# Interface edits in a nanobody against a BolA family regulator

The target was a BolA family transcriptional regulator from Haloferacales, possibly a single domain of the full protein. The site covered part of a β-sheet, with an acidic edge on one side and the C-terminal helix and tail on the other.

Target sequence: MDVSEIESLIEDGIEDAEATVSRPRSYDKNYEDSHFAAVVVSPAFDGKSLVQQHQLVYDSLGEKMTNEVHALEIKTYTPEEYAELEE

Starting nanobody (VHH): QVQLVESGGGLVQAGGSLRLSCGASGTTARLFFMGWYRQASGKQRELVASIFRNRLIVYADSVKGRFTISRDNAKNTVYLQMNSLKPEDTAVYYCKALFIEGFGHEPYWGQGTQVTVSS

Here is the predicted structure of the unmutated complex.
Amino acid sequence: MDVSEIESLIEDGIEDAEATVSRPRSYDKNYEDSHFAAVVVSPAFDGKSLVQQHQLVYDSLGEKMTNEVHALEIKTYTPEEYAELEE
Amino acid sequence: QVQLVESGGGLVQAGGSLRLSCGASGTTARLFFMGWYRQASGKQRELVASIFRNRLIVYADSVKGRFTISRDNAKNTVYLQMNSLKPEDTAVYYCKALFIEGFGHEPYWGQGTQVTVSS
């Protein structure tokens, strides 16, 4: 599964979401290609706990979460939180 | 490597308009986040408007309805149309971009462009 396919699923499954997905260990030839990292920004996260925010991301992937995506590391932000990020 | 160059600042009468531009060079990657910040003399830098890769936009309350942010992904360029300018909009305006790779993010700032609104 491509990173762009995962990005599209997340963006389609969460209102007004912007997602960027990567393979965090692609430099390791022994590492499985089905392990991903996602940064997701959406106003839908406002007022939700971290567990609830991550659950929205998992829900957007549906059955593919276990069938095609074996591991997904997640960071979630509201747009305002993301705009305030510094080094 | 990555460089941001702002343009379009200047002196304008209250009620007037200016259009700021910020071009990013030194990268072929799509930038996840681009935004405009401003700093008035003696104050902290504050967000004015930001735009994400696809369509997510955030404005400061003080500029909603007067300012419009847009971007040209083909040119890695962000624009700020500033209408109905007020003396309190006087500041140095900075462009910011965030390049993201994995969970890492690397901010880049422009040198700033002065906007002065006279009454």
């Amino acid at each position: 599964m491509d990173v762009s396919e995962i990005e599209s699923l997340i963006e389609d499954g969460i209102e007004d979401a912007e997602a960027t997905v990567s393979r965090p260990r692609s430099y390791d030839k022994n590492y499985e290609d089905s392990h991903f990292a996602a940064v997701v920004v959406s106003p839908a996260f406002d007022g939700k706990s971290l567990v609830q925010q991550h659950q929205l991301v998992y829900d957007s992937l549906g059955e593919k979460m276990t069938n095609e995506v074996h591991a997904l590391e997640i960071k979630t932000y509201t747009p305002e939180e993301y705009a305030e990020l510094e080094e | 490597q990555v460089q941001l160059v702002e343009s379009g600042g200047g002196l304008v009468q209250a009620g007037g308009s200016l259009r700021l531009s910020c071009g990013a060079s030194g990268t072929t990657a799509r930038l996840f986040f681009m935004g405009w910040y401003r700093q008035a003399s003696g104050k902290q830098r504050e967000l004015v408007a930001s735009i994400f890769r696809n369509r997510l936009i955030v404005y400061a309350d003080s500029v909603k309805g007067r300012f419009t942010i847009s971007r040209d992904n083909a040119k890695n360029t962000v624009y700020l149309q500033m209408n109905s300018l007020k003396p309190e909009d006087t500041a140095v305006y900075y462009c910011k971009a965030l390049f993201i790779e994995g969970f890492g993010h690397e901010p880049y700032w422009g040198q700033g462009t002065q906007v002065t609104v006279s009454s």

All structures and binding outcomes described here were computed, and none was measured. Residues are numbered sequentially along each chain, not by an antibody scheme.

In the starting model, binder F32, F33 and F52 gathered around target Y82, while the CDR2 backbone hydrogen-bonded to target E18. CDR3 extended across the sheet and placed binder F103 against target A37, V39 and E73–K75. Each variant was built on and compared with the current lead, the best design up to that point.

## N54P and F103H

Combining N54P with F103H gave a large predicted loss, and the starting design remained the current lead. The variant could not be placed reliably on the target, so its contacts were unknown. Binder N54 had hydrogen-bonded to target E11 and E18. Proline lacks both its side-chain amide and its backbone NH, and histidine is more polar than phenylalanine, so either edit could have been responsible.

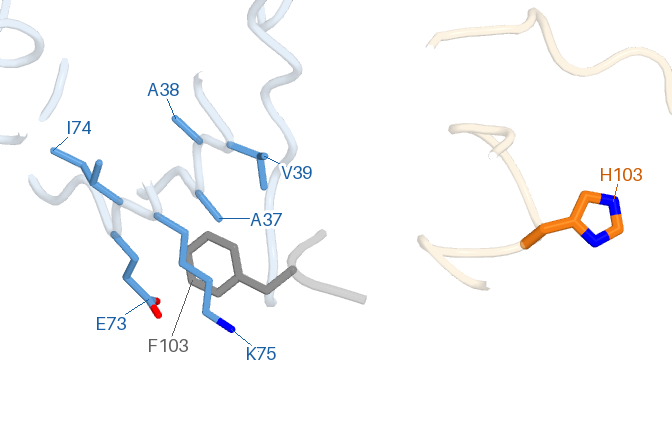
F103H laid onto the earlier design's pose near target A37, V39 and E73–K75, with the old side chain gray, the new one orange and target residues blue. Here and below, any dashes link polar atoms that lie close in one sampled model; the description keeps to bonds found in a majority of the models.

## F103L and P107V

The F103L and P107V variant came out ahead in the prediction and became the current lead. Leucine kept the phenylalanine's sheet contacts except for target V39. Binder P107 had only grazed target E87, whereas valine rested against target E86, and binder L98 now reached target L85. Closer engagement of the tail may have helped.

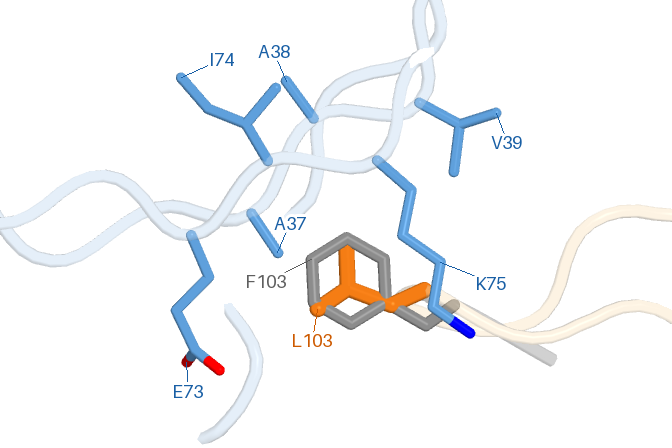
F103L beside target A37, V39 and E73–K75.

## F33Y and L98I

Together, F33Y and L98I were predicted to boost binding, and both were carried forward. Tyrosine preserved the ring's contacts with target Y82 and A83, while isoleucine kept target Y82 but left L85. Binder H105 gained contact with target V39 and a hydrogen bond to target Y77, suggesting an indirect benefit from a shift in CDR3.

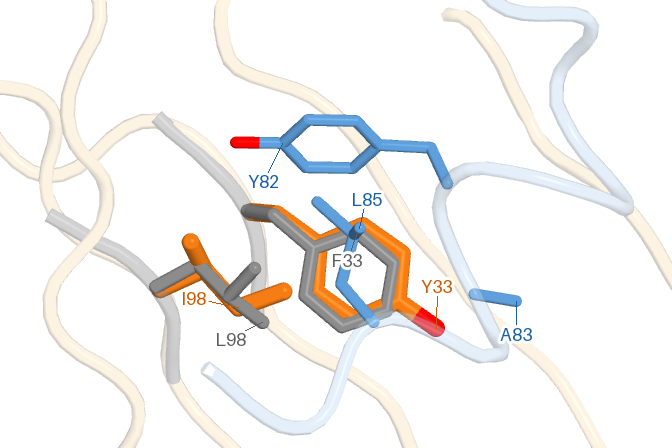
F33Y and L98I near target Y82, A83 and L85.

## R53L, N54S and L56R

With R53L, N54S and L56R in CDR2, the variant ranked far worse and was dropped. Binder position 53 lost its salt bridge to target E11 and hydrogen bonds to A19 and T20, serine did not reach target E11, and R56 touched only target P79. Binder F52 also left target E18 and V41, so the loop's overall fit appeared to suffer.

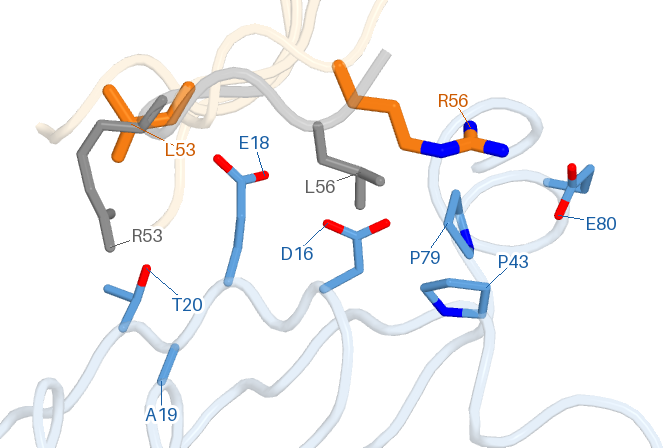
L56R and R53L near target E18, A19, T20, P43 and P79.

## R30I and I100V

R30I and I100V produced a predicted gain, making this variant the current lead. In CDR3, the smaller valine still touched target T20 and V39. In CDR1, isoleucine gave up a salt bridge to target E7 and found no stable partner, while binder F32 added contact with target A19. Binder R53 also lost its bridge to target E11, and the contacts did not readily explain the gain.

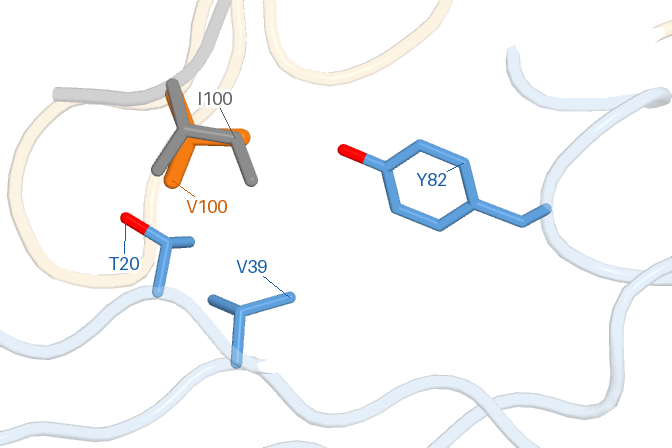
I100V beside target T20, V39 and Y82.

## F32W and H105I

Introducing F32W and H105I put the variant far behind in the prediction. Tryptophan retained the old ring's partners and added target V39, while isoleucine kept target L85 and added E87. However, binder V100 lost target V39 and binder L103 lost target A38. The larger ring may have crowded CDR3, although its effect was not isolated.

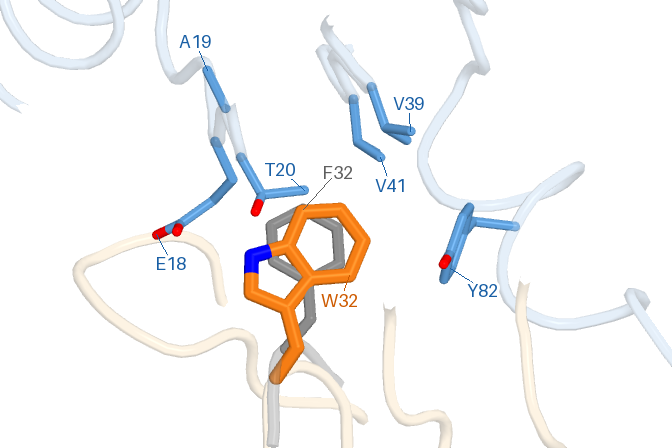
F32W among target E18, T20, V39, V41 and Y82.

## R53K and V107P

R53K with V107P ranked about the same, leaving the current lead in place. Lysine preserved the salt bridge that binder R53 now made with target E7, but not its hydrogen bond to the target A19 backbone. Proline touched target E86 and E87 as valine had. Both replacements seemed to cover most of the earlier roles.

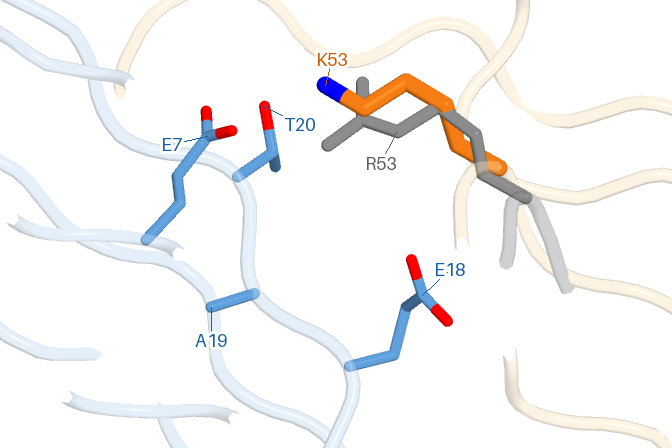
R53K near target E7 and E18–T20.

## F32I and R55N

The pairing of F32I and R55N was predicted to diminish binding. Isoleucine no longer reached target A19 or V41, and binder position 55 lost its backbone hydrogen bond to target E18. Binder R53 switched its salt bridge from target E7 to E18. Taken with the tryptophan variant, this suggested that phenylalanine's size and shape suited binder position 32.

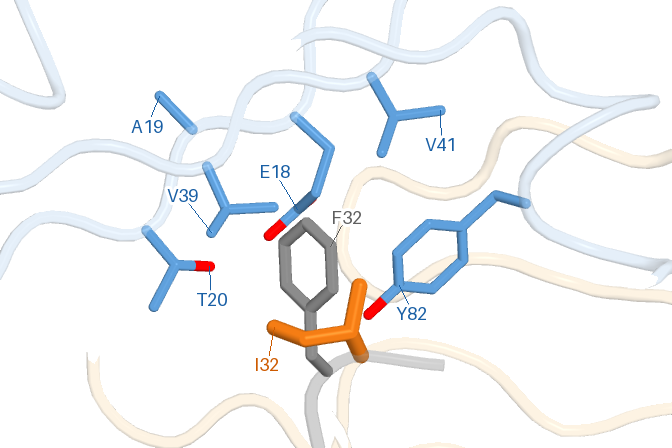
F32I among target E18, A19, T20, V41 and Y82.

## R53K and N54G

The prediction was essentially unchanged by R53K and N54G, and the variant was not adopted. Lysine made only glancing contact with the target. Glycine gave up the hydrogen bond to target E11 but retained the backbone bond to target E18, implying that the main chain mattered more here than the asparagine side chain.

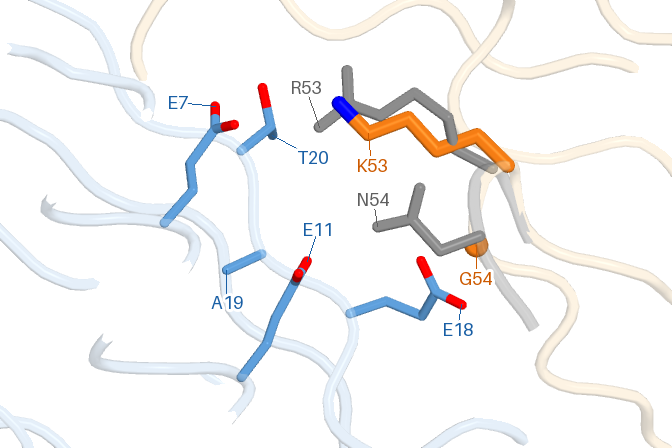
R53K and N54G near target E7, E11 and E18.

## L56R and V100D

A predicted loss followed L56R and V100D. Arginine exchanged contact with target P79 for D16. Aspartate stayed against target T20 and V39 and added hydrogen bonds to target Y82 and, through its backbone, T20. These bonds may not have repaid the cost of removing water from a carboxylate beside a nonpolar patch on an acidic target.

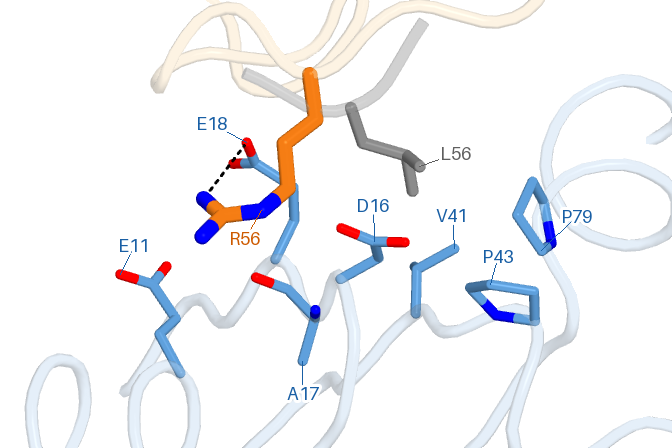
L56R near target D16, E18, P43 and P79.

## V58Y and L103K

The variant carrying V58Y and L103K ranked worse. Valine had touched target P79, but tyrosine held no lasting contact. Lysine formed a salt bridge with target E73 while losing target A37, A38 and a backbone hydrogen bond to K75. The new charge pair apparently did not offset the lost nonpolar contacts.

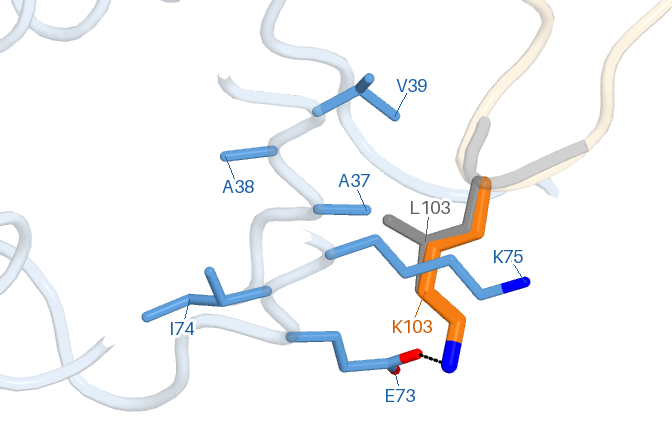
L103K beside target A37, A38, E73 and K75.

## N54G, R55G and H105N

N54G, R55G and H105N together came out ahead in the prediction, and all three entered the current lead. Both glycines maintained backbone hydrogen bonds to target E18. Histidine had touched only target L85, whereas asparagine also lay against target Y82 and hydrogen-bonded to Y77 and Y82. Its compact amide plausibly suited these tyrosines, though the glycines may also have eased the CDR2 turn.

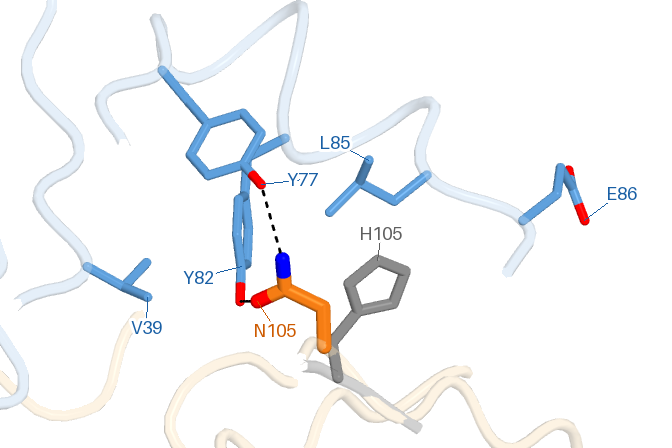
H105N near target Y77, Y82 and L85.

## G54F and V107P

Adding G54F and V107P resulted in a predicted loss. Phenylalanine kept the backbone bond to target E18 and lay against target E11 and E18, acidic neighbours that offer a hydrophobic ring little. Proline lacked the contact that valine had by now made with target L85. Either edit could have contributed.

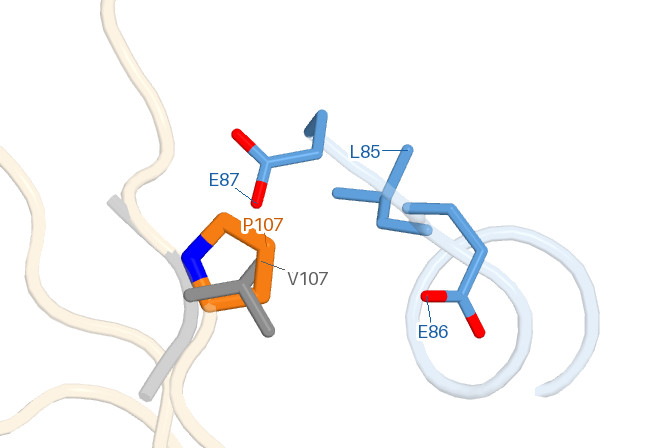
V107P beside target L85, E86 and E87.

## L56R and V107P

L56R combined with V107P fell behind in the prediction. Arginine turned leucine's contact with target D16 into a salt bridge and reached target P43, while proline again lost target L85. An exposed salt bridge competes with water and may have added little. Because V107P had been tolerated in an earlier background, the cause remained uncertain.

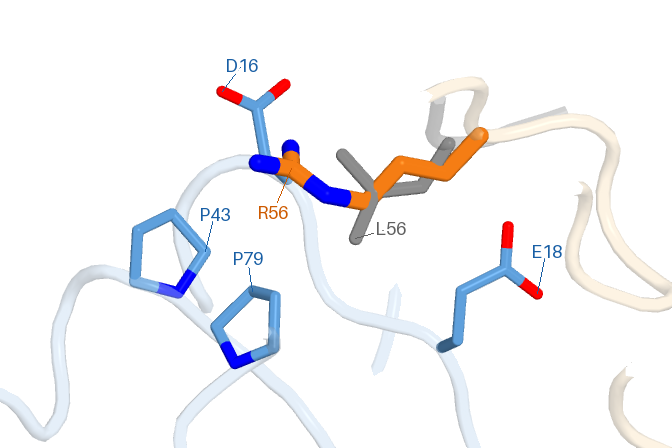
L56R beside target D16, E18, P43 and P79.

## F32W, L56M and L103A

The set of F32W, L56M and L103A ranked worse. Tryptophan hydrogen-bonded to target Y82 but left V41, and methionine traded target D16 for V41 and P79. Alanine lost leucine's contacts with target A37, A38 and I74 and its backbone bond to K75. Poorer coverage of the sheet was a plausible cause.

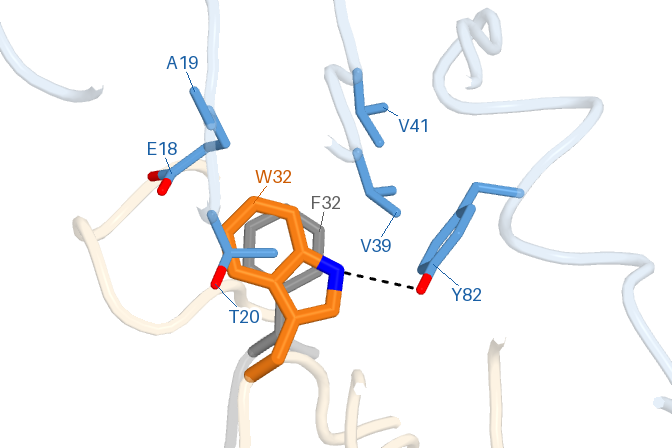
F32W near target E18, T20, V41 and Y82.

## F52T and N105Y

F52T and N105Y were predicted to diminish binding sharply. Threonine hydrogen-bonded to target E18 but did not replace the ring's contacts with target V41 and Y82. Tyrosine at binder position 105 engaged target L85 and E86, giving up the hydrogen bonds to target Y77 and Y82. Both edits thus withdrew partners from target Y82, which may explain the size of the loss.

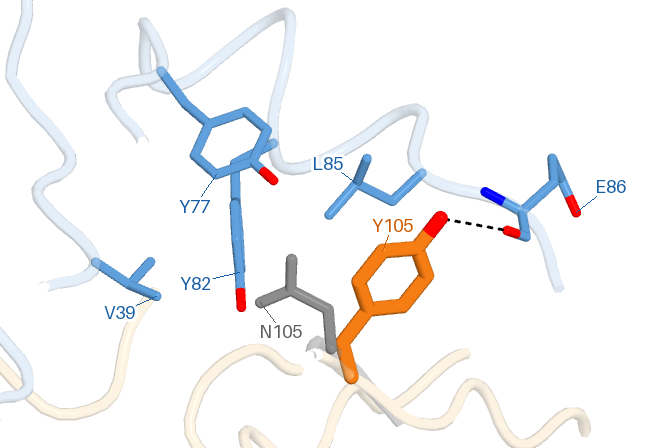
N105Y near target Y77, Y82, L85 and E86.

## K96R and L103T

With K96R and L103T, the variant ranked level with the current lead, which was retained. Arginine reproduced lysine's hydrogen bonds to the target backbone at A83 and L85. Threonine kept most of leucine's sheet contacts and hydrogen-bonded to target E73, suggesting that a smaller branched residue could serve here.

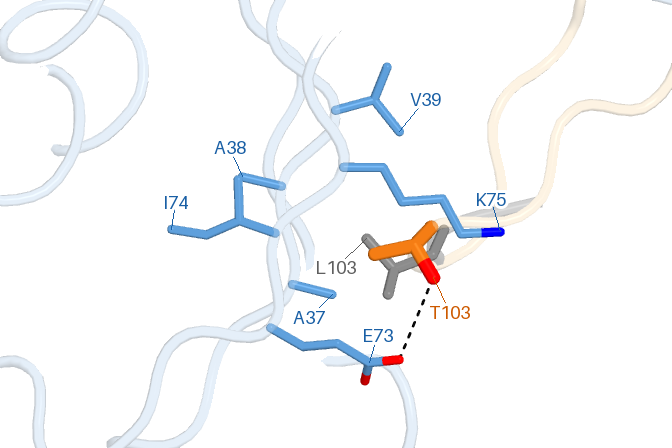
L103T beside target A37 and E73–K75.

## G54Y and V100I

The G54Y and V100I variant came out behind in the prediction. Tyrosine lay against target E11 and E18, much as phenylalanine had, and isoleucine touched the same target residues as valine. Binder F32 lost target T20, and binder R53 lost its salt bridge to target E7. Extra bulk at either position may have displaced these neighbours.

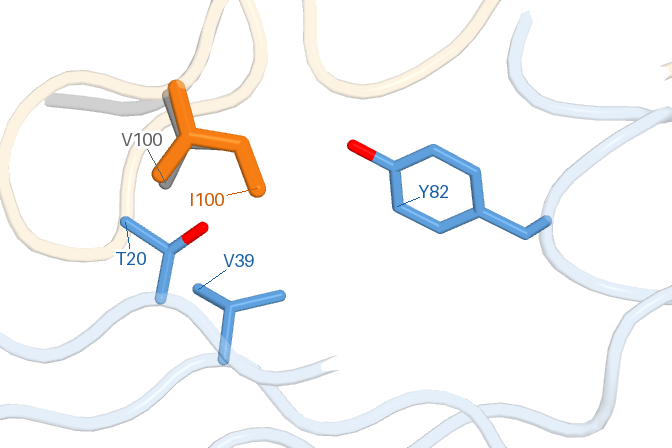
V100I near target T20, V39 and Y82.

## F52Y and L56F

F52Y and L56F brought neither a predicted gain nor a loss and were not carried forward. Tyrosine preserved the ring's contacts with target E18, V41 and Y82. Phenylalanine kept leucine's partners and added target P43 and P79, so there appeared to be room for a ring at binder position 56 but no evident benefit.

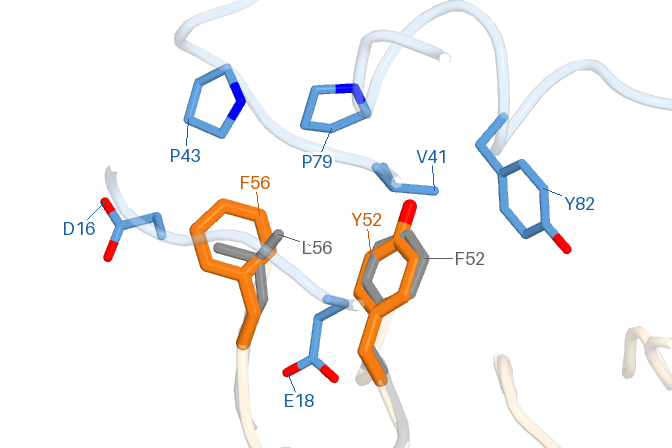
L56F and F52Y among target D16, E18, V41, P43, P79 and Y82.

## The final design and what the target favored

The best design overall was the one completed by N54G, R55G and H105N. It also carried R30I, F33Y, L98I, I100V, F103L and P107V, ranked far better than the start, and had a confidently predicted interface.

Final sequence: QVQLVESGGGLVQAGGSLRLSCGASGTTAILFYMGWYRQASGKQRELVASIFRGGLIVYADSVKGRFTISRDNAKNTVYLQMNSLKPEDTAVYYCKAIFVEGLGNEVYWGQGTQVTVSS

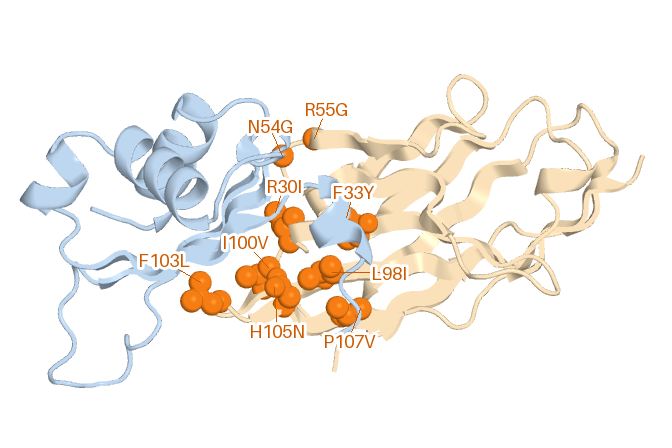
The final complex, with the target pale blue, the binder pale orange and side chains that differ from the start shown as orange spheres.

Every variant combined edits, so preferences at single positions are inferences. The predictions favored an aromatic core around target V41 and Y82, with phenylalanine at binder position 32 and phenylalanine or tyrosine at 33 and 52. In CDR2 they favored backbone hydrogen bonds to target E18, with glycine sufficient at binder positions 54 and 55, a basic residue at 53, and leucine or phenylalanine at 56.

In CDR3, compact branched side chains fared best: isoleucine at 98, valine at 100 and 107, and leucine or threonine at 103. Asparagine at binder position 105 linked target Y77 and Y82, and lysine or arginine at 96 held the target backbone at the end of the helix. Framework Y37 and R45 added polar contacts with target A83 and E86, respectively.

The predictions disfavored variants that resized binder position 32, removed the ring at 52, or placed proline or an aromatic residue at 54, arginine at 56, a charge at 100 or 103, or isoleucine or tyrosine at 105. Although the target was acidic, new salt bridges did not ensure a predicted gain, and the favored designs preserved close nonpolar contacts and backbone hydrogen bonds.